Swaps in a nanobody against magnesium-dependent phosphatase 1 from Acanthoscelides obtectus

Target sequence: METRLKLIAFDLDYTLWPFRLDTDVVAPFQKRSNGNIVDSKGTKLNCYHEVPGILKSLDEDGFILAIVSRIAKTKAARQLLEIIGWDSFFSFKEIYPGHKSLHFQRIKDQSKIDYHEMLFFDDEHLLTIL

Starting nanobody, numbered sequentially rather than by an antibody scheme: EVQLQESGGGLVQAGGSLRLSCAASGRTLKILRYGWFRQAPGKEREFVAEISRFSGDSYYADSVKGRFTISRDNAKNTVYLQMNSLKPEDTAVYYCAALLNADSDEYYWGQGTQVTVSS

Predicted complex (target, then binder):
């Protein structure tokens, strides 16, 4: 059995950003001239300090990066990724309600990377095999 | 951020064979799939074959099934197209392609290599 990882998947809420997109903020988002990102109510969105460096490092090491998220406001999530500047890191952005097994099945079907070569990060678990 | 360079094109008689090669450089570890496309004069570019960089699973256009074989050598960052039983209608510029983002149909393209099949 090969143990080399090829794909790293991330949840969004409380994984890449410290809030629930569907409930805690109001799209659309904008980036102000000082670099701050705000929602339509003027709420400043704070991001995890470490995430940009982690994504850049994993991308440079040649990992395939994916988003696996049950967020219902899919367009809002995609807009936020673009405004933050993270969208280009991800080869897969599976963002929609439903059981995450469906998200991973689509990633496997399109990448042909086996589940045991995937790692998933969320706010509660680190999984080497999905 | 990926560069692709094709080679192996040329003139061949109908029924003959050619093998095309495509060398990839740059961010090759991020490539999800390689593809071959072709464009005959006055026609739109059409799909020929694709292969997963990870599994080697391959897919072909109906017009080339059983005659063409796509393969890859990940150690050399190279993809191949073996073309057998060539027909005059296979005459085209053949382009190597690489896909890095599954959410888009935006390929990185090589410059193309001419294949001419004479009757």
């Amino acid at each position: 059995m090969e143990t080399r990882l090829k794909l790293i998947a991330f949840d969004l809420d409380y994984t890449l950003w410290p809030f629930r997109l569907d409930t805690d903020v109001v799209a659309p988002f904008q980036k102000r001239s000082n670099g701050n990102i705000v929602d339509s109510k003027g709420t400043k969105l704070n991001c995890y300090h470490e995430v940009p460096g982690i994504l850049k490092s994993l991308d440079e090491d040649g990992f395939i990066l994916a988003i696996v998220s049950r967020i219902a406001k899919t367009k809002a999530a995609r807009q936020l990724l673009e405004i933050i500047g993270w969208d280009s890191f991800f080869s897969f952005k599976e963002i929609y309600p439903g059981h995450k097994s469906l998200h991973f099945q689509r990633i496997k079907d399109q990448s042909k990377i086996d589940y045991h070569e995937m790692l998933f990060f969320d706010d509660e678990h680190l999984l080497t095999i999905l | 951020e990926v560069q692709l360079q094709e080679s192996g094109g040329g003139l061949v008689q109908a029924g003959g064979s050619l093998r095309l090669s495509c060398a990839a450089s740059g961010r090759t570890l991020k490539i999800l799939r390689y593809g071959w496309f072709r464009q005959a004069p006055g026609k739109e570019r059409e799909f020929v074959a694709e292969i997963s960089r990870f599994s080697g699973d391959s897919y072909y256009a109906d017009s080339v099934k059983g005659r063409f074989t796509i393969s890859r050598d990940n150690a050399k960052n190279t993809v191949y197209l073996q073309m057998n039983s060539l027909k005059p209608e296979d005459t085209a510029v053949y382009y190597c392609a690489a896909l890095l983002n599954a959410d888009s149909d935006e390929y990185y393209w090589g410059q193309g290599t001419q294949v001419t099949v004479s009757s």

Every structure and every change in binding described here is a prediction, not a measurement.

1. Problem: Is the R27K/L100F mutant predicted to bind worse than the reference, meaning the best design so far, here the starting nanobody? Solution: Yes, worse. In CDR1, K27 keeps arginine's salt bridge to target D59, and in CDR3, F100 keeps the backbone hydrogen bond to target S91. Elsewhere, binder S52 stops packing against target K112, and binder D103 against target K93. The swaps may unsettle the wider fit, though neither can be singled out.

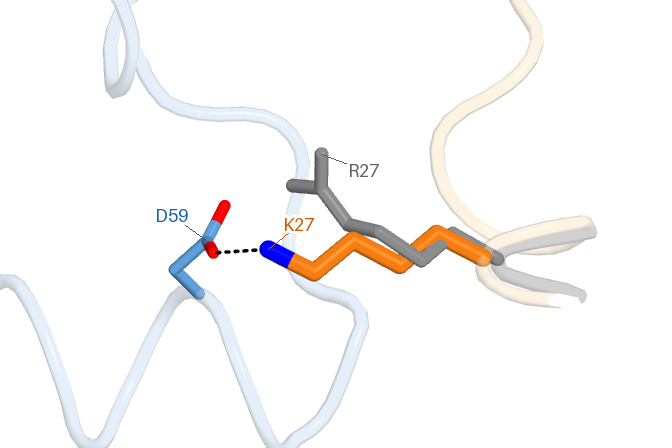
R27K beside target D59, with the old side chain gray, the new one orange and the target's residues blue. Only one of the repeated predictions is pictured each time, with dashes for its possible hydrogen bonds; the description keeps to bonds found in a majority of the models.

2. Problem: Does S55E, in CDR2, improve predicted binding? Solution: No, it binds far worse. In the reference, the small S55 rests against K112 in a target loop, but the mutant cannot be placed on the target with confidence. Glutamate might seem a natural partner for lysine, yet its extra length may not fit here.

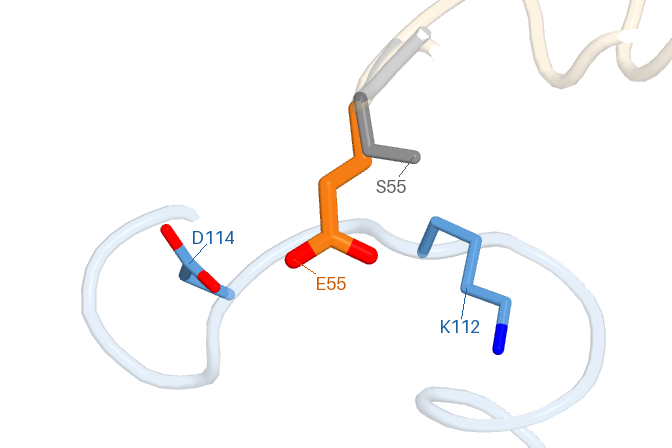
S55E laid onto the reference pose, with target K112 and D114.

3. Problem: Does S52R/D57G, both in CDR2, hurt predicted binding? Solution: Yes, it hurts badly. Binder S52 packs against target K112 in the reference, while D57 only grazes it. The mutant has no reliable docked position. Adding a long positive side chain and removing a negative one beside a lysine plausibly brings crowding and repulsion, but the two effects are not separated.

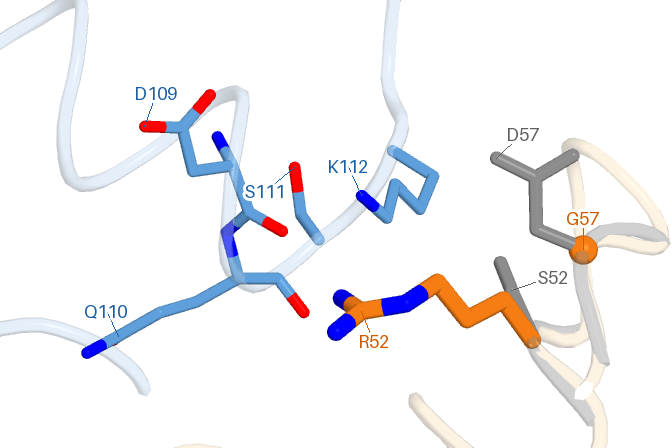
S52R/D57G laid onto the reference pose, with target D109, Q110, S111 and K112.

4. Problem: Is predicted binding gained or reduced with K30Y, in CDR1? Solution: Greatly reduced. Binder K30 forms a salt bridge with D59 on a target helix, lies against G62 in the following loop, and hydrogen bonds to the backbone of F63. With tyrosine, no convincing complex emerges. A rigid, neutral ring probably cannot replace a flexible chain whose charged tip serves both an acid and a backbone carbonyl.

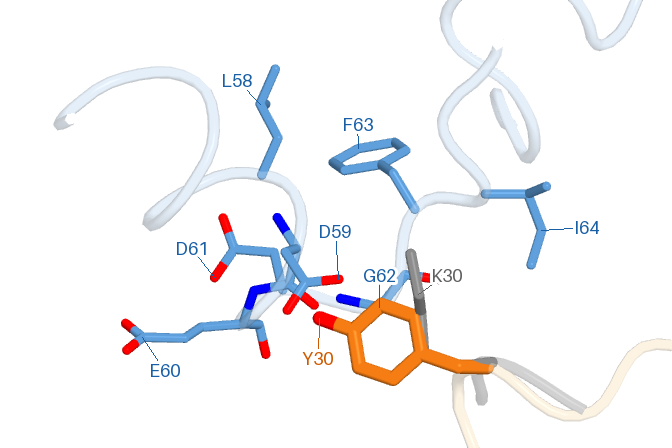
K30Y laid onto the reference pose, with target residues L58 through I64.

5. Problem: Would F54I/A102I be expected to make binding worse or better? Solution: Much worse. In CDR2, F54 spans target K6, I64 and I113, whereas isoleucine reaches only I113. In CDR3, I102 keeps alanine's backbone hydrogen bond with target S91 and its packing on F92, and also touches Q110. Binder S52 loses its packing on target K112. Losing the broad ring is a likely cost, although the added bulk at 102 may contribute.

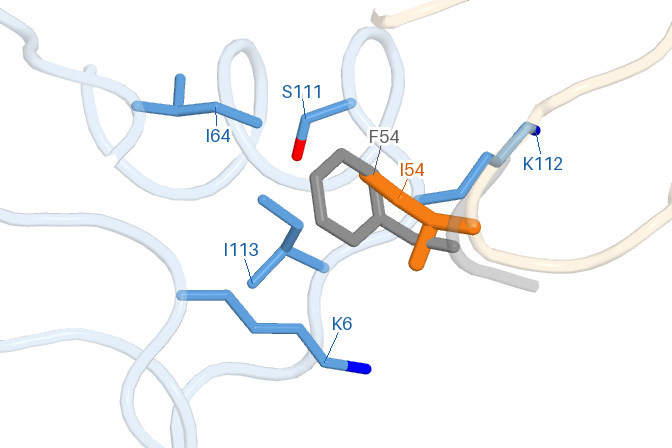
F54I with target K6, I64, S111, K112 and I113.

6. Problem: Is the L32F/D57E mutant predicted to bind worse than the reference? Solution: Yes, far worse. L32, in CDR1, nestles against target I64, S91 and F92, a largely hydrophobic patch, while binder D57 just brushes target K112. The mutant's placement is too uncertain to read contacts from. Phenylalanine may be the wrong shape for leucine's spot, but the longer acid at 57 could also be responsible.

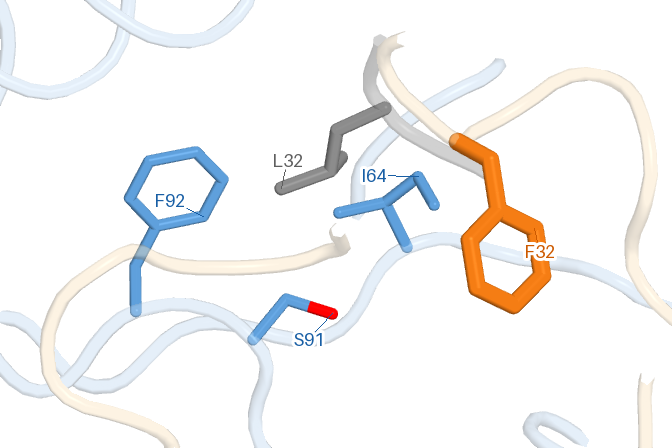
L32F laid onto the reference pose, with target I64, S91 and F92.

7. Problem: Does L32M/S55N improve predicted binding? Solution: No, it binds far worse, again without a dependable model of the complex. Methionine replaces the branched leucine that meets target I64, S91 and F92, and asparagine enlarges the serine beside target K112. Both swaps look conservative, which suggests that at least one of these sites is particular about shape.

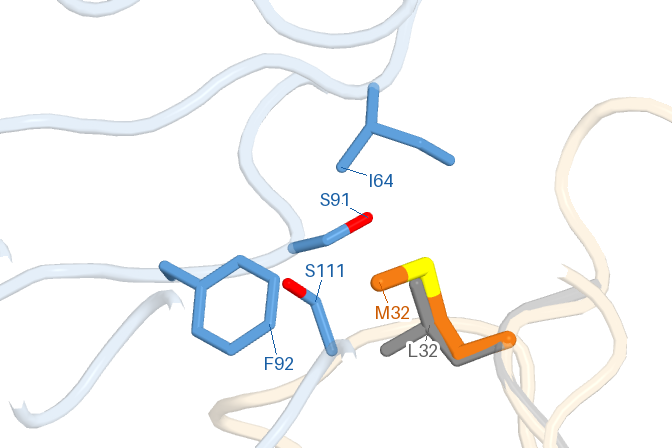
L32M laid onto the reference pose, with target I64, S91, F92 and S111.

8. Problem: Does S52A hurt predicted binding? Solution: No, it helps. Alanine packs against target K112 just as serine does, so the contacts alone do not explain the gain. One possibility is that a methyl group suits lysine's hydrocarbon stem better than a hydroxyl that must shed water. S52A is carried forward into the reference.

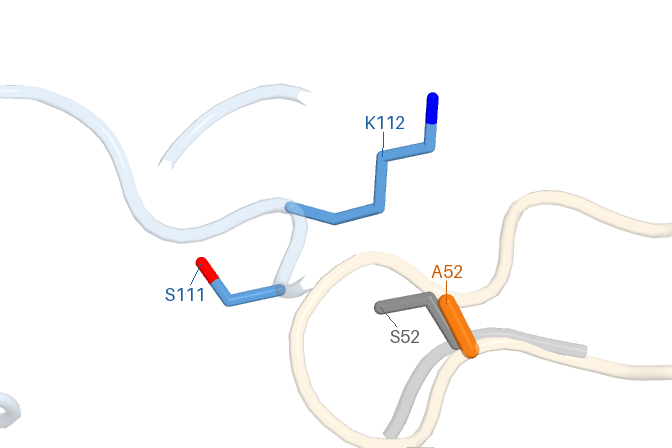
S52A with target S111 and K112.

9. Problem: Is predicted binding gained or reduced with Y59N/D105G? Solution: Gained. In CDR2, N59 gives up tyrosine's hydrogen bond to target K112, and position 105 in CDR3 has no lasting target contact before or after. Binder D103, however, trades a hydrogen bond to the target's K93 backbone for a backbone-to-backbone one with S91, and escapes the like charge of target E94. Binder K30 also settles against target G62, as in the starting design. The benefit may therefore be indirect, through a better seated CDR3. Both swaps join the reference.

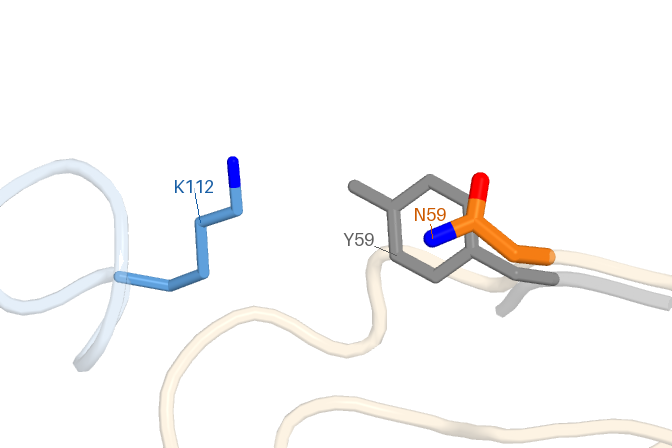
Y59N with target K112.

10. Problem: Would L29G/K30T, both in CDR1, be expected to make binding worse or better? Solution: Much worse. Binder L29 lies against target G62, but glycine only skims G62 and I64. T30 scarcely reaches target D59 and I64, giving up lysine's salt bridge, packing and hydrogen bond to the F63 backbone. Binder D103 also loses its backbone bond with target S91. Shortening both side chains appears to strip away much of this loop's grip.

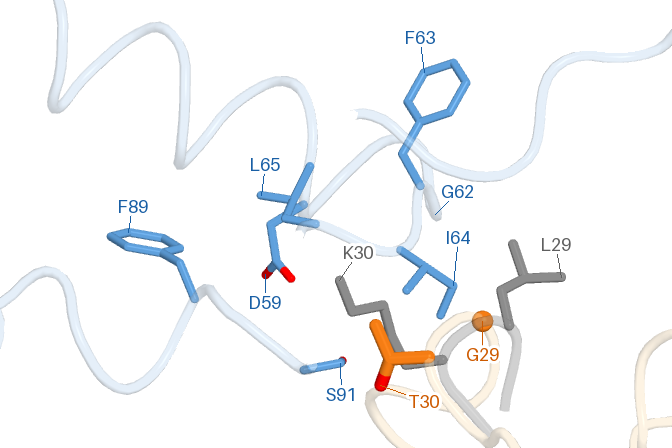
L29G/K30T with target D59, G62, F63, I64, L65, F89 and S91.

11. Problem: Is the L29S/R33Y mutant predicted to bind worse than the reference? Solution: Yes, worse. S29 still touches target G62, Y33 in CDR1 keeps arginine's hydrogen bond to the backbone of target Q110, and binder K30 adds packing on target I64. These contacts offer no clear cause. Serine may cover the target's glycine less well than leucine, but the tyrosine cannot be ruled out.

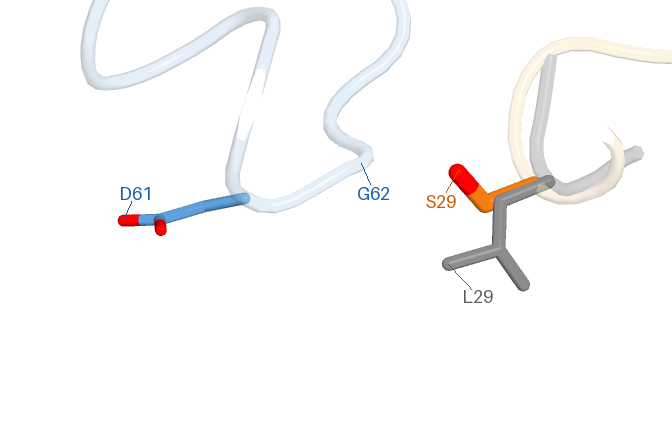
L29S with target D61 and G62.

12. Problem: Does S55T improve predicted binding? Solution: No, it binds worse. Threonine rests on target K112 as serine does, so no lost contact accounts for the result. Together with the glutamate and asparagine mutants, it suggests that this CDR2 position has little tolerance for anything larger than serine, even one extra methyl group.

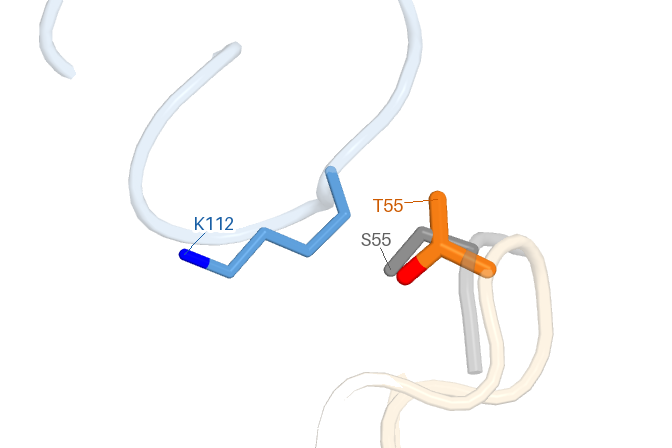
S55T with target K112.

13. Problem: Does R27K/F54V hurt predicted binding? Solution: Yes, it hurts. K27 again preserves the salt bridge with target D59. V54, like isoleucine earlier, holds on to target I113 but loses K6 and I64. The repeated pattern suggests that a flat ring bridges these residues better than a compact branched side chain, although neither swap at 54 is tested alone.

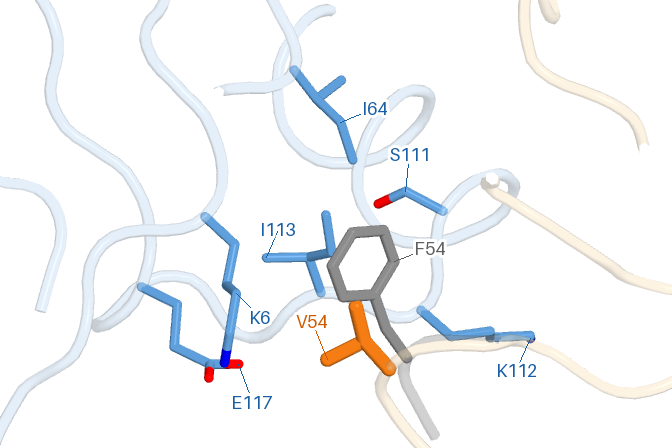
F54V with target K6, I64, S111, K112, I113 and E117.

14. Problem: Is predicted binding gained or reduced with R33W/Y107K? Solution: Gained. W33 keeps the hydrogen bond to the backbone of Q110, on a target helix, and adds packing against target K112. Tryptophan can donate a hydrogen bond while laying a broad face along a lysine, without arginine's positive charge. Position 107, in CDR3, makes no persistent target contact either way, so W33 is the likelier cause, though it is not isolated. Both swaps join the reference.

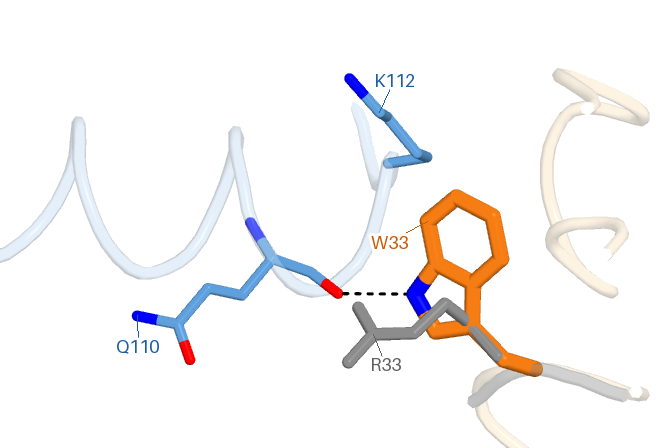
R33W with target Q110 and K112.

15. Problem: Would S55T/D57W be expected to make binding worse or better? Solution: Much worse. In the current reference, binder D57 both packs against target K112 and forms a salt bridge with it, and tryptophan keeps only the packing. T55 presses on K112 where serine now makes only light contact. Since S55T alone is unfavorable in an earlier reference, the large drop may combine that cost with the lost charge pair.

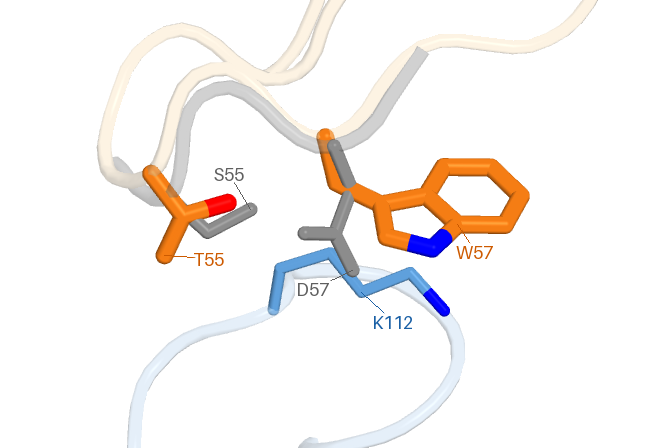
S55T/D57W with target K112.

16. Problem: Is the L29S/W33R mutant predicted to bind worse than the reference? Solution: Yes, worse. S29 still meets target G62. Restoring R33 keeps the hydrogen bond to the target's Q110 backbone but removes the ring's packing on K112, and binder D57 stops packing there too. This fits a role for tryptophan around that lysine, though L29S, present in an earlier losing mutant, may share the blame.

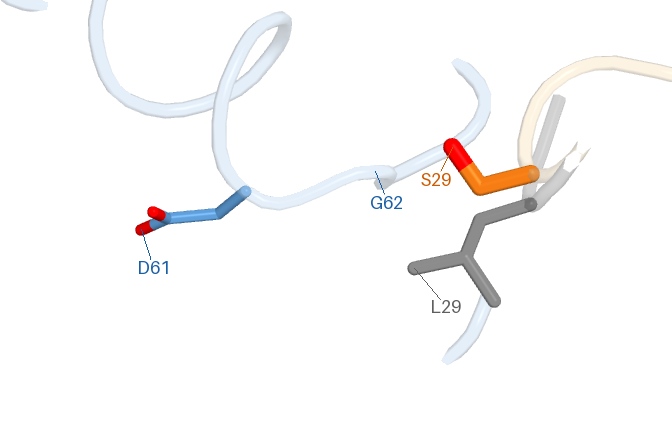
L29S with target D61 and G62.

The best design overall is mutant 14, which carries R33W/S52A/Y59N/D105G/Y107K. It has a confidently modelled interface and is predicted to bind far better than the starting nanobody.

Final sequence: EVQLQESGGGLVQAGGSLRLSCAASGRTLKILWYGWFRQAPGKEREFVAEIARFSGDSNYADSVKGRFTISRDNAKNTVYLQMNSLKPEDTAVYYCAALLNADSGEKYWGQGTQVTVSS

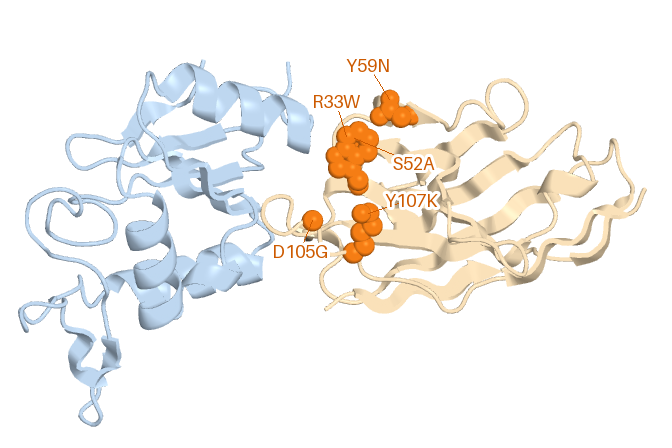
The whole final complex, with the target pale blue, the binder pale orange and the side chains that differ from the start as orange spheres.

For this target, the predictions favor positive side chains facing its D59, from binder R27 and especially the long K30, which also reaches the target's F63 backbone. They favor keeping binder L29 over target G62, binder L32 against target I64 and F92, and the aromatic F54 across target K6, I64 and I113. In CDR3, binder L100, A102 and D103 hold target S91 through backbone hydrogen bonds, while the acidic D103 pairs with target R78 and K93.

Around target K112, the favored arrangement is tryptophan at binder position 33, which also bonds to the target's Q110 backbone, small residues at 52 and 55 (alanine and serine), and aspartate at 57. The hydrogen bond from binder Y59 appears dispensable. The predictions argue against enlarging 55, placing a long positive side chain at 52, removing the acid at 57, shrinking 29 or 54, and replacing K30 or L32. Of these cautions, only those for K30 and S55 rest on single swaps, and the others are inferred from pairs.